User: What is the target, and where does the binder sit?

Expert: It is a DUF3240 family protein from Alphaproteobacteria. The binder, a nanobody, sits against the target's helices and a neighbouring loop. All structures and effects on binding here are model predictions, and experiments might show something different.

User: Here is the target: MGAALCKLTLIYPPASEESLLAVIDELEPALPGFTTLKCDGHGAGFAHASPSERVRGRAERRCLMTVLPEAQAQTLLLTIKQEAPIPSLMYWIEPVNAAGRLQ

And the starting nanobody: QVQLVESGGGVVQTGDSLMLSCTVSGHTSNIFILGWFRQTPRKQREFVAAIDSKTDFTIYGNSVKGRFTVSRDNAKNMVYLRMNSLKPEDTAVYFCAVIVRRPGRKRRLGDYDYWGQGTQVTVSS

Predicted starting complex, target first:
Amino acid sequence: MGAALCKLTLIYPPASEESLLAVIDELEPALPGFTTLKCDGHGAGFAHASPSERVRGRAERRCLMTVLPEAQAQTLLLTIKQEAPIPSLMYWIEPVNAAGRLQ
Amino acid sequence: QVQLVESGGGVVQTGDSLMLSCTVSGHTSNIFILGWFRQTPRKQREFVAAIDSKTDFTIYGNSVKGRFTVSRDNAKNMVYLRMNSLKPEDTAVYFCAVIVRRPGRKRRLGDYDYWGQGTQVTVSS
């Protein structure tokens, strides 16, 4: 029986993406895959935002999503915390009932 | 080489608190992550909590969040799990475990390098 799956979502400044991907590239086993998106963040997380972002009340962000076993998600978060401290990084974990490739 | 010894297990009643300790010895300077897991006879080993050796950042399994606290004392090489509001479903053998840095090795996900022998916690109704 496989381990319980979850979806890990990370939101972070674009300038931090290279550092984040470097951590991910050094993982064993490799992540089965992940998707990145460009997005805008709203709310109180503007401490590292540019002056124009602070005036508009939003900040450019990147979103990385990956589906993986829960234990791997927790270990990944702690690895990122230690290896690539990224200011303003937000995360959340959601349960996943099923995932797979159709082909 | 790292050795881990858990202590503090026992029999308690629903609603009680208990604190588990894990003594960490050996080459402790390379420890990266310290974690707690639990095992019941019919289930896979379940993640409980973990703490980052560098920053003390903590993360918890969903079933224990808000009730359990992981902490550590570097001077004593100890890791703790304070368990509050215990329920019968918390009954398990509890293990501490660590991930260490190893030169020339990739970072392991989900696999801890060294494990203790476990301590039994039993919560009666």
């Amino acid at each position: 029986m496989g381990a319980a799956l979850c979806k890990l979502t990370l939101i972070y400044p674009p300038a931090s993406e290279e550092s984040l991907l470097a951590v991910i590239d050094e993982l064993e086993p490799a992540l089965p895959g992940f998707t990145t998106l460009k997005c805008d963040g709203h709310g109180a997380g503007f401490a590292h935002a540019s002056p124009s972002e602070r005036v508009r009340g939003r900040a450019e962000r990147r979103c990385l999503m990956t589906v993986l076993p829960e234990a791997q998600a927790q270990t990944l978060l702690l690895t990122i915390k230690q290896e690539a401290p990224i200011p303003s990084l937000m995360y959340w974990i959601e349960p996943v009932n099923a995932a797979g490739r159709l082909q | 080489q790292v050795q881990l010894v858990e202590s503090g297990g026992g029999v308690v009643q629903t609603g009680d608190s208990l604190m588990l300790s894990c003594t960490v010895s050996g080459h402790t300077s390379n420890i990266f992550i310290l974690g707690w897991f639990r095992q019941t006879p019919r289930k896979q080993r379940e993640f409980v909590a973990a703490i980052d050796s560098k920053t003390d950042f903590t993360i918890y399994g969903n079933s224990v969040k808000g009730r359990f606290t992981v902490s550590r004392d570097n001077a004593k090489n100890m890791v703790y799990l304070r368990m509050n509001s215990l329920k019968p479903e918390d009954t398990a053998v509890y293990f501490c475990a660590v991930i260490v840095r190893r030169p020339g090795r990739k970072r392991r996900l989900g696999d801890y390098d060294y494990w203790g022998q476990g301590t039994q916690v039993t919560v009666s109704s």

How are residues named?

Expert: Numbering runs sequentially along each chain, without an antibody scheme. Edits are always in the binder, while names like Gln82 mean target residues unless marked otherwise. Each trial is compared with the working design, the best so far.

User: What about aspartate 52 to phenylalanine, in CDR2? The aspartate hydrogen-bonds to Gln82 and rests against it.

Expert: The predicted loss is large, and no reliable pose emerges. The ring is probably too bulky here.

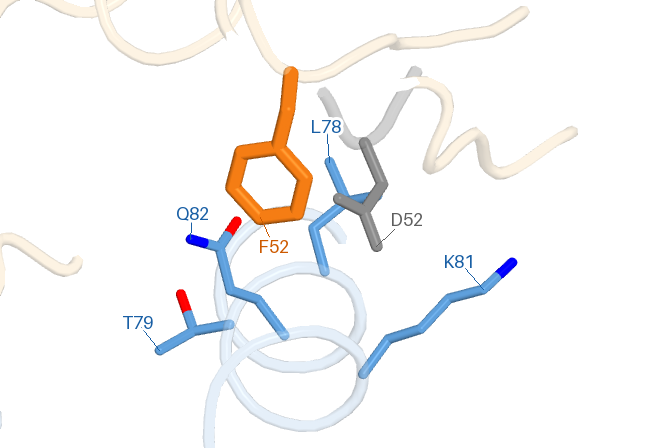
Aspartate 52 to phenylalanine near Leu78 and Gln82, with the old side chain gray, the new one orange and target residues blue. Dashes in these pictures mark polar contacts in a single prediction; only those that persist from model to model count as bonds in the text.

User: Isoleucine 59 to tryptophan? The isoleucine lies against Gln74, Leu77 and Leu78.

Expert: It ranks far worse, with an uncertain placement. Tryptophan likely overfills a spot that suits a compact hydrophobic group.

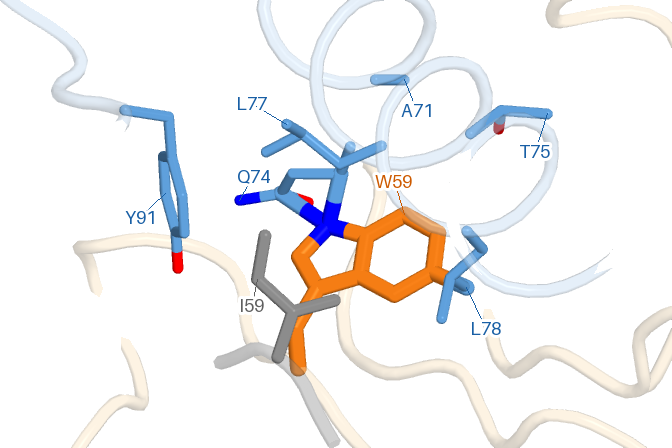
Isoleucine 59 to tryptophan, near Gln74, Leu77 and Leu78.

User: Phenylalanine 32 to glutamine, phenylalanine 57 to tryptophan and leucine 109 to isoleucine together? In CDR1, residue 32 touches Thr79 and Gln82. Residue 57 covers Leu78 and Lys81. In CDR3, residue 109 meets Leu27, Gln72, Thr75 and Leu76, and bonds backbone to backbone with Glu28.

Expert: The modelled interaction gets weaker. The glutamine only grazes Gln82, the tryptophan loses Leu78 and the isoleucine loses Gln72. Any of these could contribute.

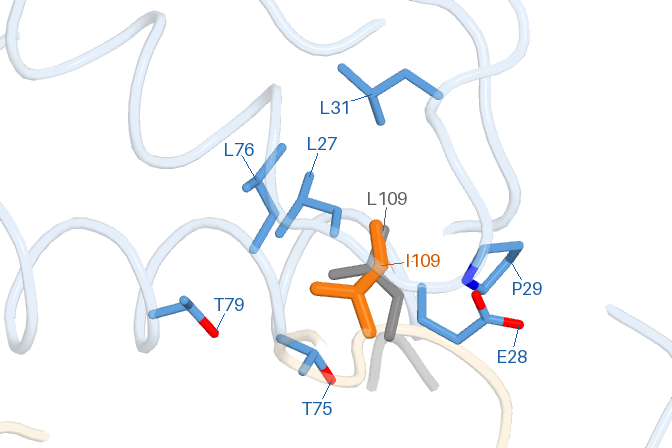
Leucine 109 to isoleucine, near Leu27, Thr75 and Leu76.

User: And leucine 109 to arginine alone, in that pocket by Leu27 and Leu76?

Expert: It underperforms in silico and yields no trustworthy pose. Burying a charge between leucines is probably costly.

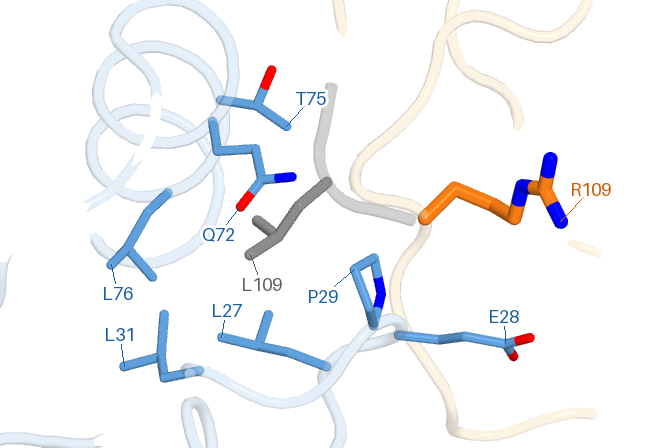
Leucine 109 to arginine, overlaid on the earlier design's pose near Leu27 and Leu76.

User: Arginine 108 to lysine? The arginine just brushes Glu28 and Thr75.

Expert: The ranking is essentially unchanged. Lysine keeps the charge and the same faint contacts, though the binder's Lys106 leaves Glu28. The working design stays.

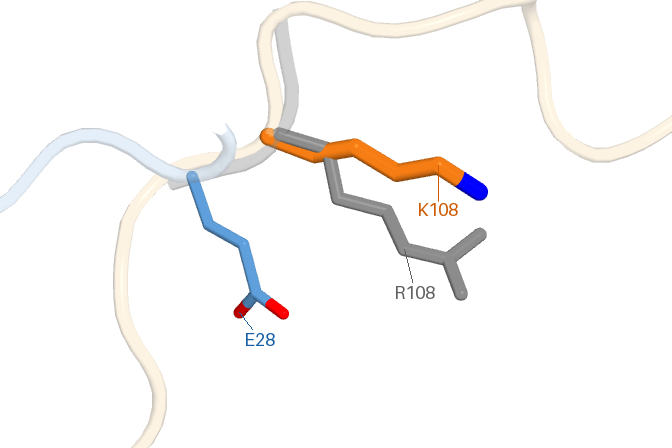
Arginine 108 to lysine, beside Glu28.

User: Phenylalanine 32 to histidine? That ring rests on Thr79 and Gln82, and the backbone bonds to Gln82.

Expert: The predicted effect is negative. Histidine hydrogen-bonds to Gln82 but gives up the packing, suggesting that a larger, less polar ring serves better.

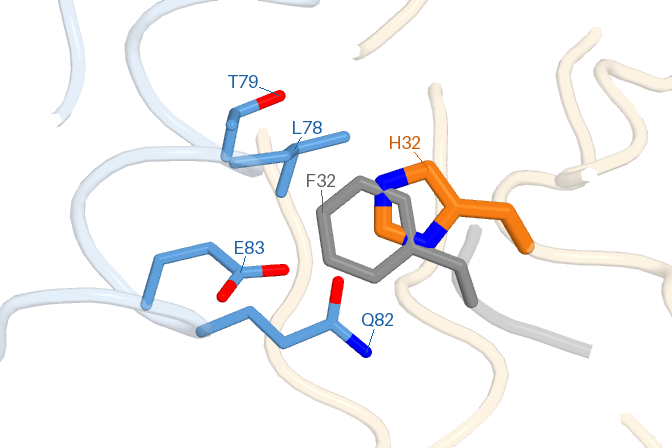
Phenylalanine 32 to histidine, near Thr79 and Gln82.

User: Phenylalanine 57 to tyrosine, arginine 107 to phenylalanine and leucine 109 to tyrosine? Residue 57 covers Leu78 and Lys81, and 109 fills its pocket. The arginine touches Thr79, forms a salt bridge with Glu83 and pairs its backbone with Glu26 and Glu28.

Expert: The set ranks about the same and is not kept. Residue 57 retains its contacts, 107 loses the salt bridge but reaches Val23, and 109 hydrogen-bonds to the Pro29 backbone. Gains and losses may cancel.

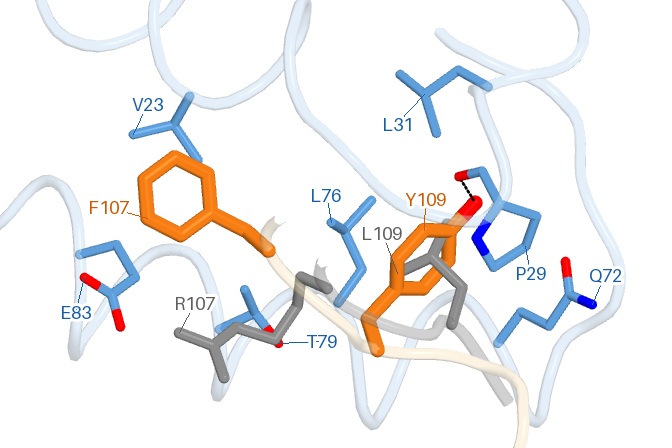
Leucine 109 to tyrosine and arginine 107 to phenylalanine, near Val23, Pro29 and Glu83.

User: Tyrosine 112 to glutamate? The tyrosine hardly reaches Thr75.

Expert: It ranks worse, without a dependable pose. So faint a contact doesn't explain that; perhaps the ring supports CDR3's shape.

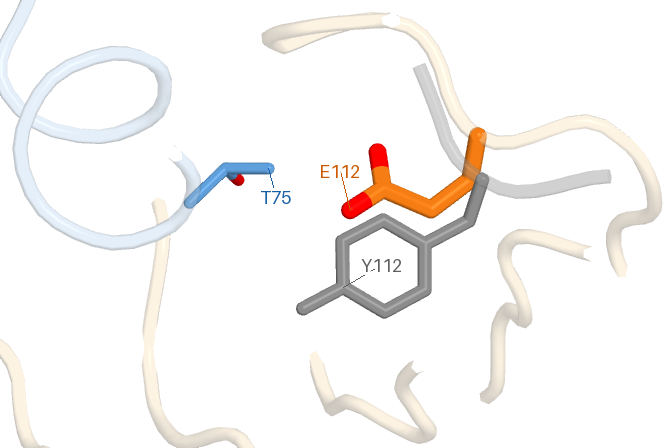
Tyrosine 112 to glutamate, beside Thr75.

User: Phenylalanine 32 to tyrosine, serine 53 to threonine and arginine 101 to tyrosine? The ring sits on Thr79 and Gln82, the serine skims Gln82, and the arginine forms a salt bridge with Glu83.

Expert: The predicted effect is neutral, so nothing carries forward. Residue 32 keeps its packing and adds a hydrogen bond to Thr79, 53 still skims Gln82, and 101 loses steady contact. The new bond may offset the lost bridge.

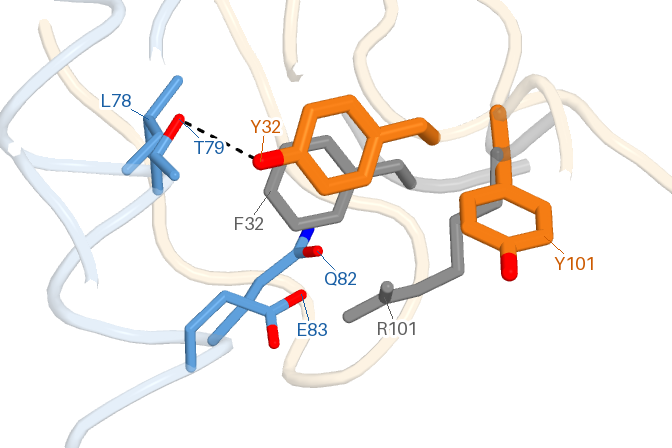
Phenylalanine 32 to tyrosine and arginine 101 to tyrosine, near Thr79, Gln82 and Glu83.

User: Leucine 34 to alanine, arginine 108 to glycine and leucine 109 to alanine? Residue 34 has no lasting target contact, 108 brushes Glu28 and Thr75, and 109 occupies the pocket.

Expert: Together they bring a predicted loss and an unresolved pose. An emptied pocket, a looser loop or a disturbed nanobody core could each be responsible.

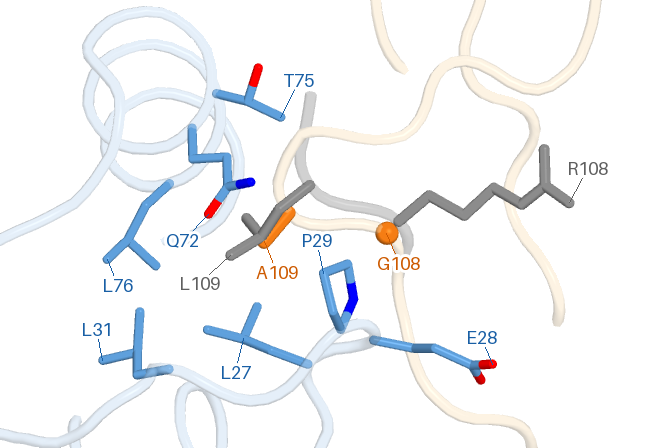
Leucine 109 to alanine and arginine 108 to glycine, near Leu27, Glu28 and Leu76.

User: Aspartate 52 to threonine, at that hydrogen bond with Gln82?

Expert: The modelled interaction gets much stronger, and this becomes the working design. Threonine gives up the bond but touches Leu78 as well as Gln82. The binder's Lys54 and Thr55 gain hydrogen bonds to Gln82, and its Phe32 reaches Glu83. A small, uncharged side chain with a methyl group likely suits Leu78 and lets the loop settle.

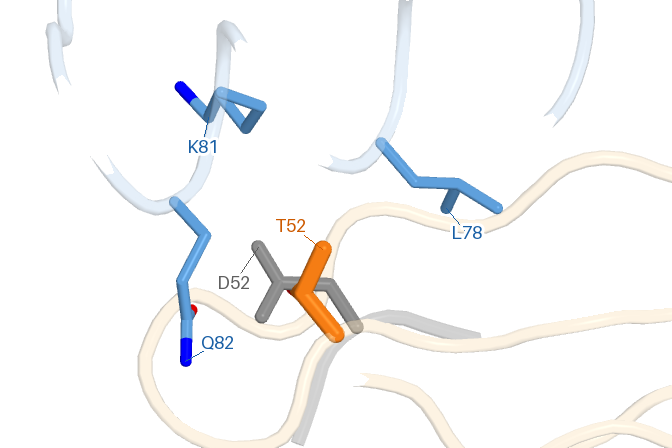
Aspartate 52 to threonine, near Leu78, Lys81 and Gln82.

User: Threonine 55 to valine? It now leans on Lys81 and hydrogen-bonds to Gln82.

Expert: Valine outperforms it in silico and is kept. It holds Lys81 but drops the bonds to Gln82, while the binder's Ser53 gains one through its backbone. A nonpolar group may fit better against the lysine's hydrocarbon stem.

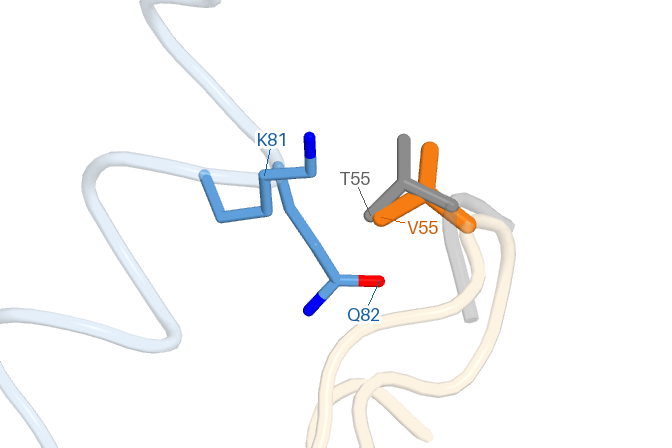
Threonine 55 to valine, near Lys81 and Gln82.

User: Phenylalanine 32 to leucine, alanine 50 to isoleucine and tyrosine 112 to valine? Residue 32 spans Thr79, Gln82 and Glu83, 50 grazes Leu78, and 112 now rests on Thr75.

Expert: The predicted effect is strongly negative, with no credible pose. Removing two rings and crowding position 50 are all plausible causes.

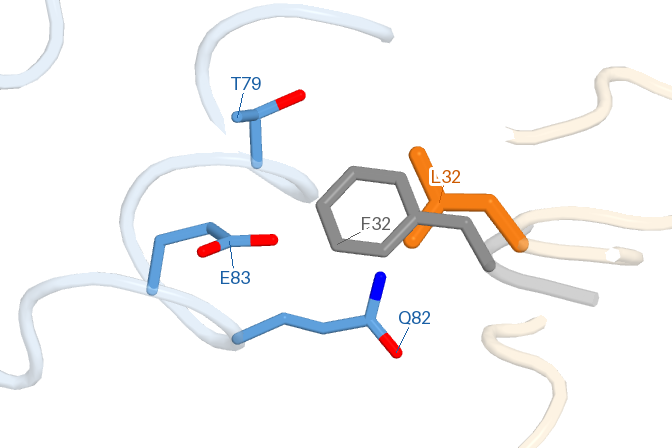
Phenylalanine 32 to leucine, near Thr79, Gln82 and Glu83.

User: Phenylalanine 57 to histidine? The ring currently covers Leu77, Leu78, Lys81 and Tyr91.

Expert: That is a large predicted loss. Histidine touches only Lys81 and Gln82, and the binder's Phe32 and Ser53 lose their bonds to Gln82. Leaving the hydrophobic patch probably unsettles the neighbouring contacts.

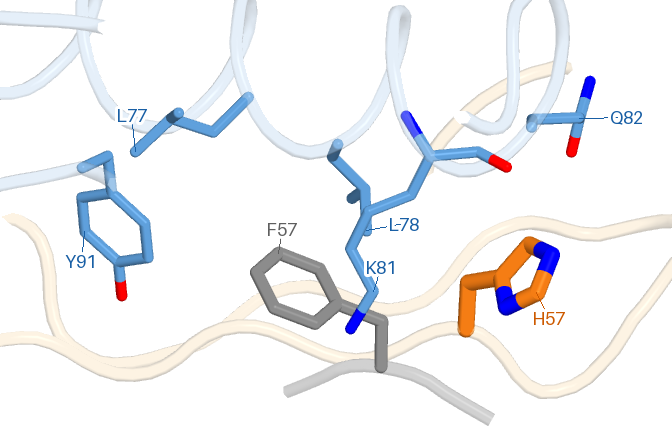
Phenylalanine 57 to histidine, near Leu77, Leu78, Lys81 and Tyr91.

User: Leucine 109 to phenylalanine? The leucine still meets Leu27, Gln72, Thr75 and Leu76.

Expert: It ranks worse. The ring keeps those contacts and adds Leu31 and Leu68, but the binder's Ile99 and Gly110 lose Thr75, and its Phe57 loses Tyr91. The ring seems to fit at its neighbours' expense.

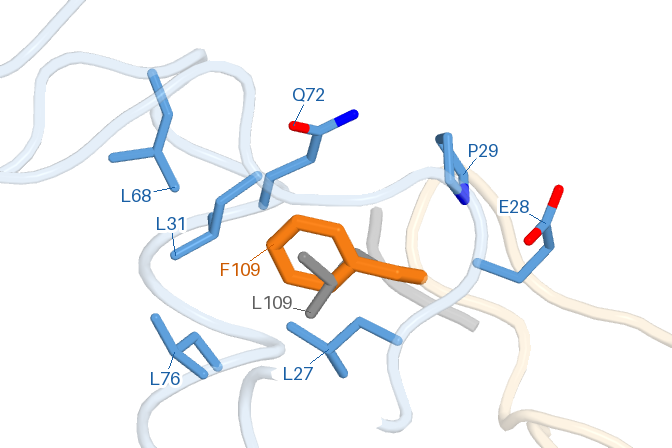
Leucine 109 to phenylalanine, near Leu27, Leu31, Leu68 and Leu76.

User: Alanine 50 to leucine, arginine 107 to methionine and leucine 109 to tyrosine? The alanine grazes Leu78, the arginine pairs with Glu83, and the leucine fills the pocket.

Expert: The combination badly underperforms in silico, leaving the pose in doubt. Tyrosine 109 was tolerated in an earlier set, and both sets enlarging residue 50 fare poorly. Crowding there is a suspect, though never tested alone.

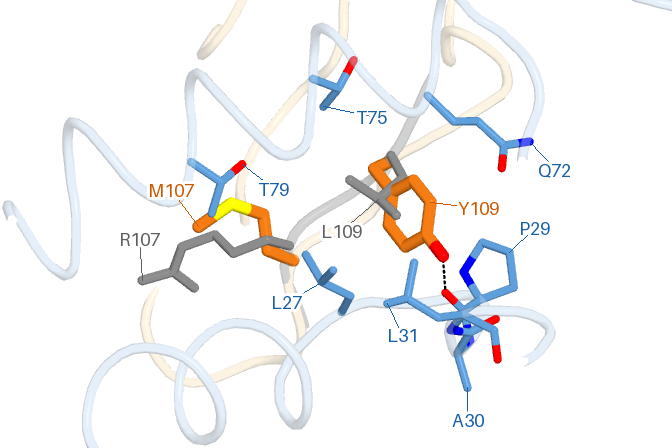
Leucine 109 to tyrosine and arginine 107 to methionine, near Leu27, Pro29 and Thr79.

User: Phenylalanine 57 to valine, isoleucine 99 to threonine and arginine 108 to lysine? The ring covers the patch around Leu77, the isoleucine touches Thr75, and the arginine brushes Glu28 and Thr75.

Expert: The modelled interaction gets much weaker. Valine loses Leu77 and Tyr91, threonine scarcely reaches Thr75, and the lysine's backbone bonds to Glu26. The binder's Phe32 and Ser53 again lose their bonds to Gln82. Since lysine alone was neutral earlier, the two smaller side chains are likelier causes.

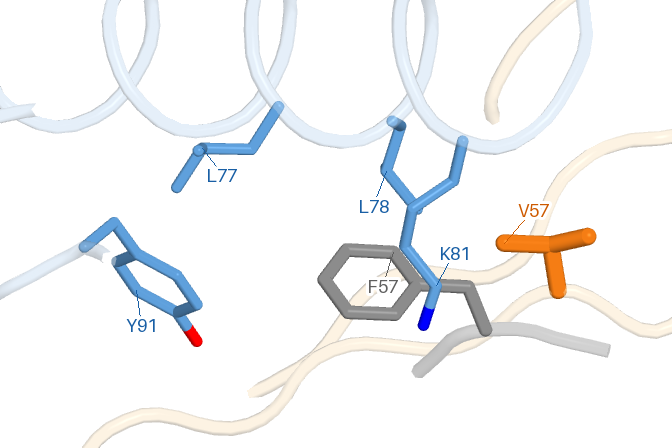
Phenylalanine 57 to valine, near Leu77, Leu78, Lys81 and Tyr91.

User: Serine 53 to valine, arginine 107 to phenylalanine and arginine 108 to asparagine? The serine bonds to Gln82 through side chain and backbone. Residue 107 touches Thr79 and bridges to Glu83, and 108 skims Glu28 and Thr75.

Expert: This is a predicted gain, and all three enter the working design. Valine keeps the backbone bond, and asparagine remains peripheral. Phenylalanine lies across Val23, Glu26, Leu27, Thr79 and Glu83 with its backbone bonds intact, while the binder's Lys54 picks up a salt bridge to Glu83. Broader packing with a replacement bridge may explain it, but no edit can be credited alone.

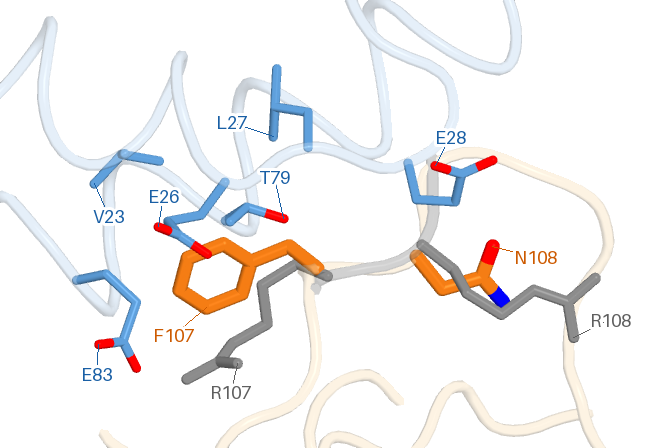
Arginine 107 to phenylalanine and arginine 108 to asparagine, near Val23, Leu27, Glu28 and Glu83.

User: Threonine 52 to aspartate? The threonine touches Leu78 and Gln82.

Expert: The reversal ranks worse and is dropped. Aspartate loses Leu78, the backbones of binder residues 53 and 54 release Gln82, and the Glu83 bridge passes from the binder's Lys54 to its Arg101. This supports a role for threonine in seating CDR2.

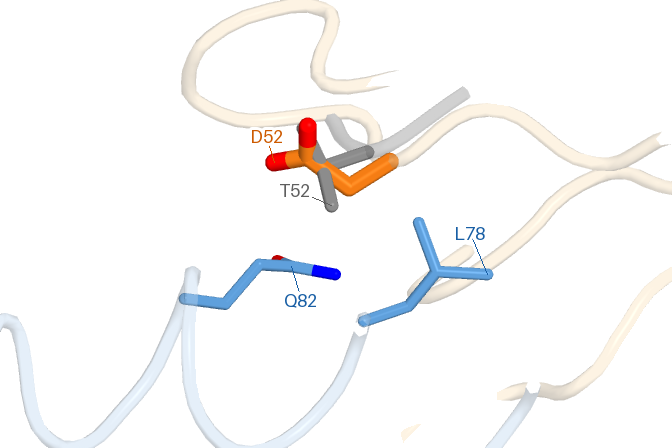
Threonine 52 to aspartate, near Leu78 and Gln82.

User: Which design comes out best?

Expert: The one carrying Thr52, Val53, Val55, Phe107 and Asn108 in the binder. It ranks far better than the start, with a confidently predicted interface.

Its sequence is: QVQLVESGGGVVQTGDSLMLSCTVSGHTSNIFILGWFRQTPRKQREFVAAITVKVDFTIYGNSVKGRFTVSRDNAKNMVYLRMNSLKPEDTAVYFCAVIVRRPGRKFNLGDYDYWGQGTQVTVSS

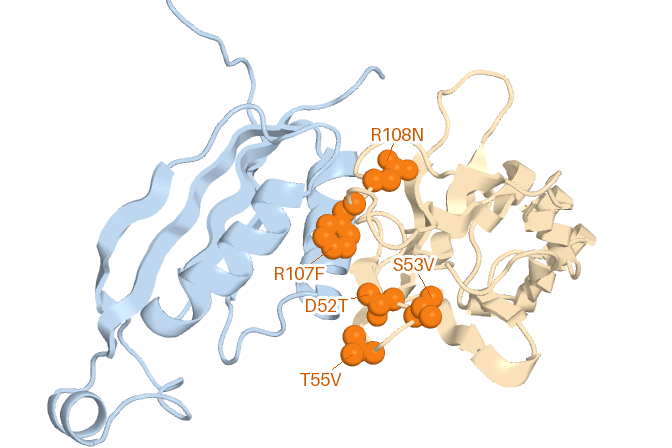
The final complex, with the target pale blue, the binder pale orange and the changed side chains as orange spheres.

User: So what does this target want from a binder?

Expert: The predictions favor hydrophobic cover for Leu77, Leu78 and the stem of Lys81, using phenylalanine at binder position 57, isoleucine at 59 and valine at 55. Around Gln82 they favor a small, uncharged threonine at 52, a phenyl ring at 32 and hydrogen bonds from the binder's backbone. In CDR3, leucine at 109 suits the pocket by Leu27 and Leu76, with backbone bonds from 107 and 109 to the stretch from Glu26 to Glu28. Position 107 can be aromatic, with the binder's Lys54 pairing with Glu83.

They argue against bulk at 52 and 59, and possibly 50, against histidine at 32 or 57, and against charge at 52, 109 or 112. Extra contacts that displace a neighbour's are no predicted advantage.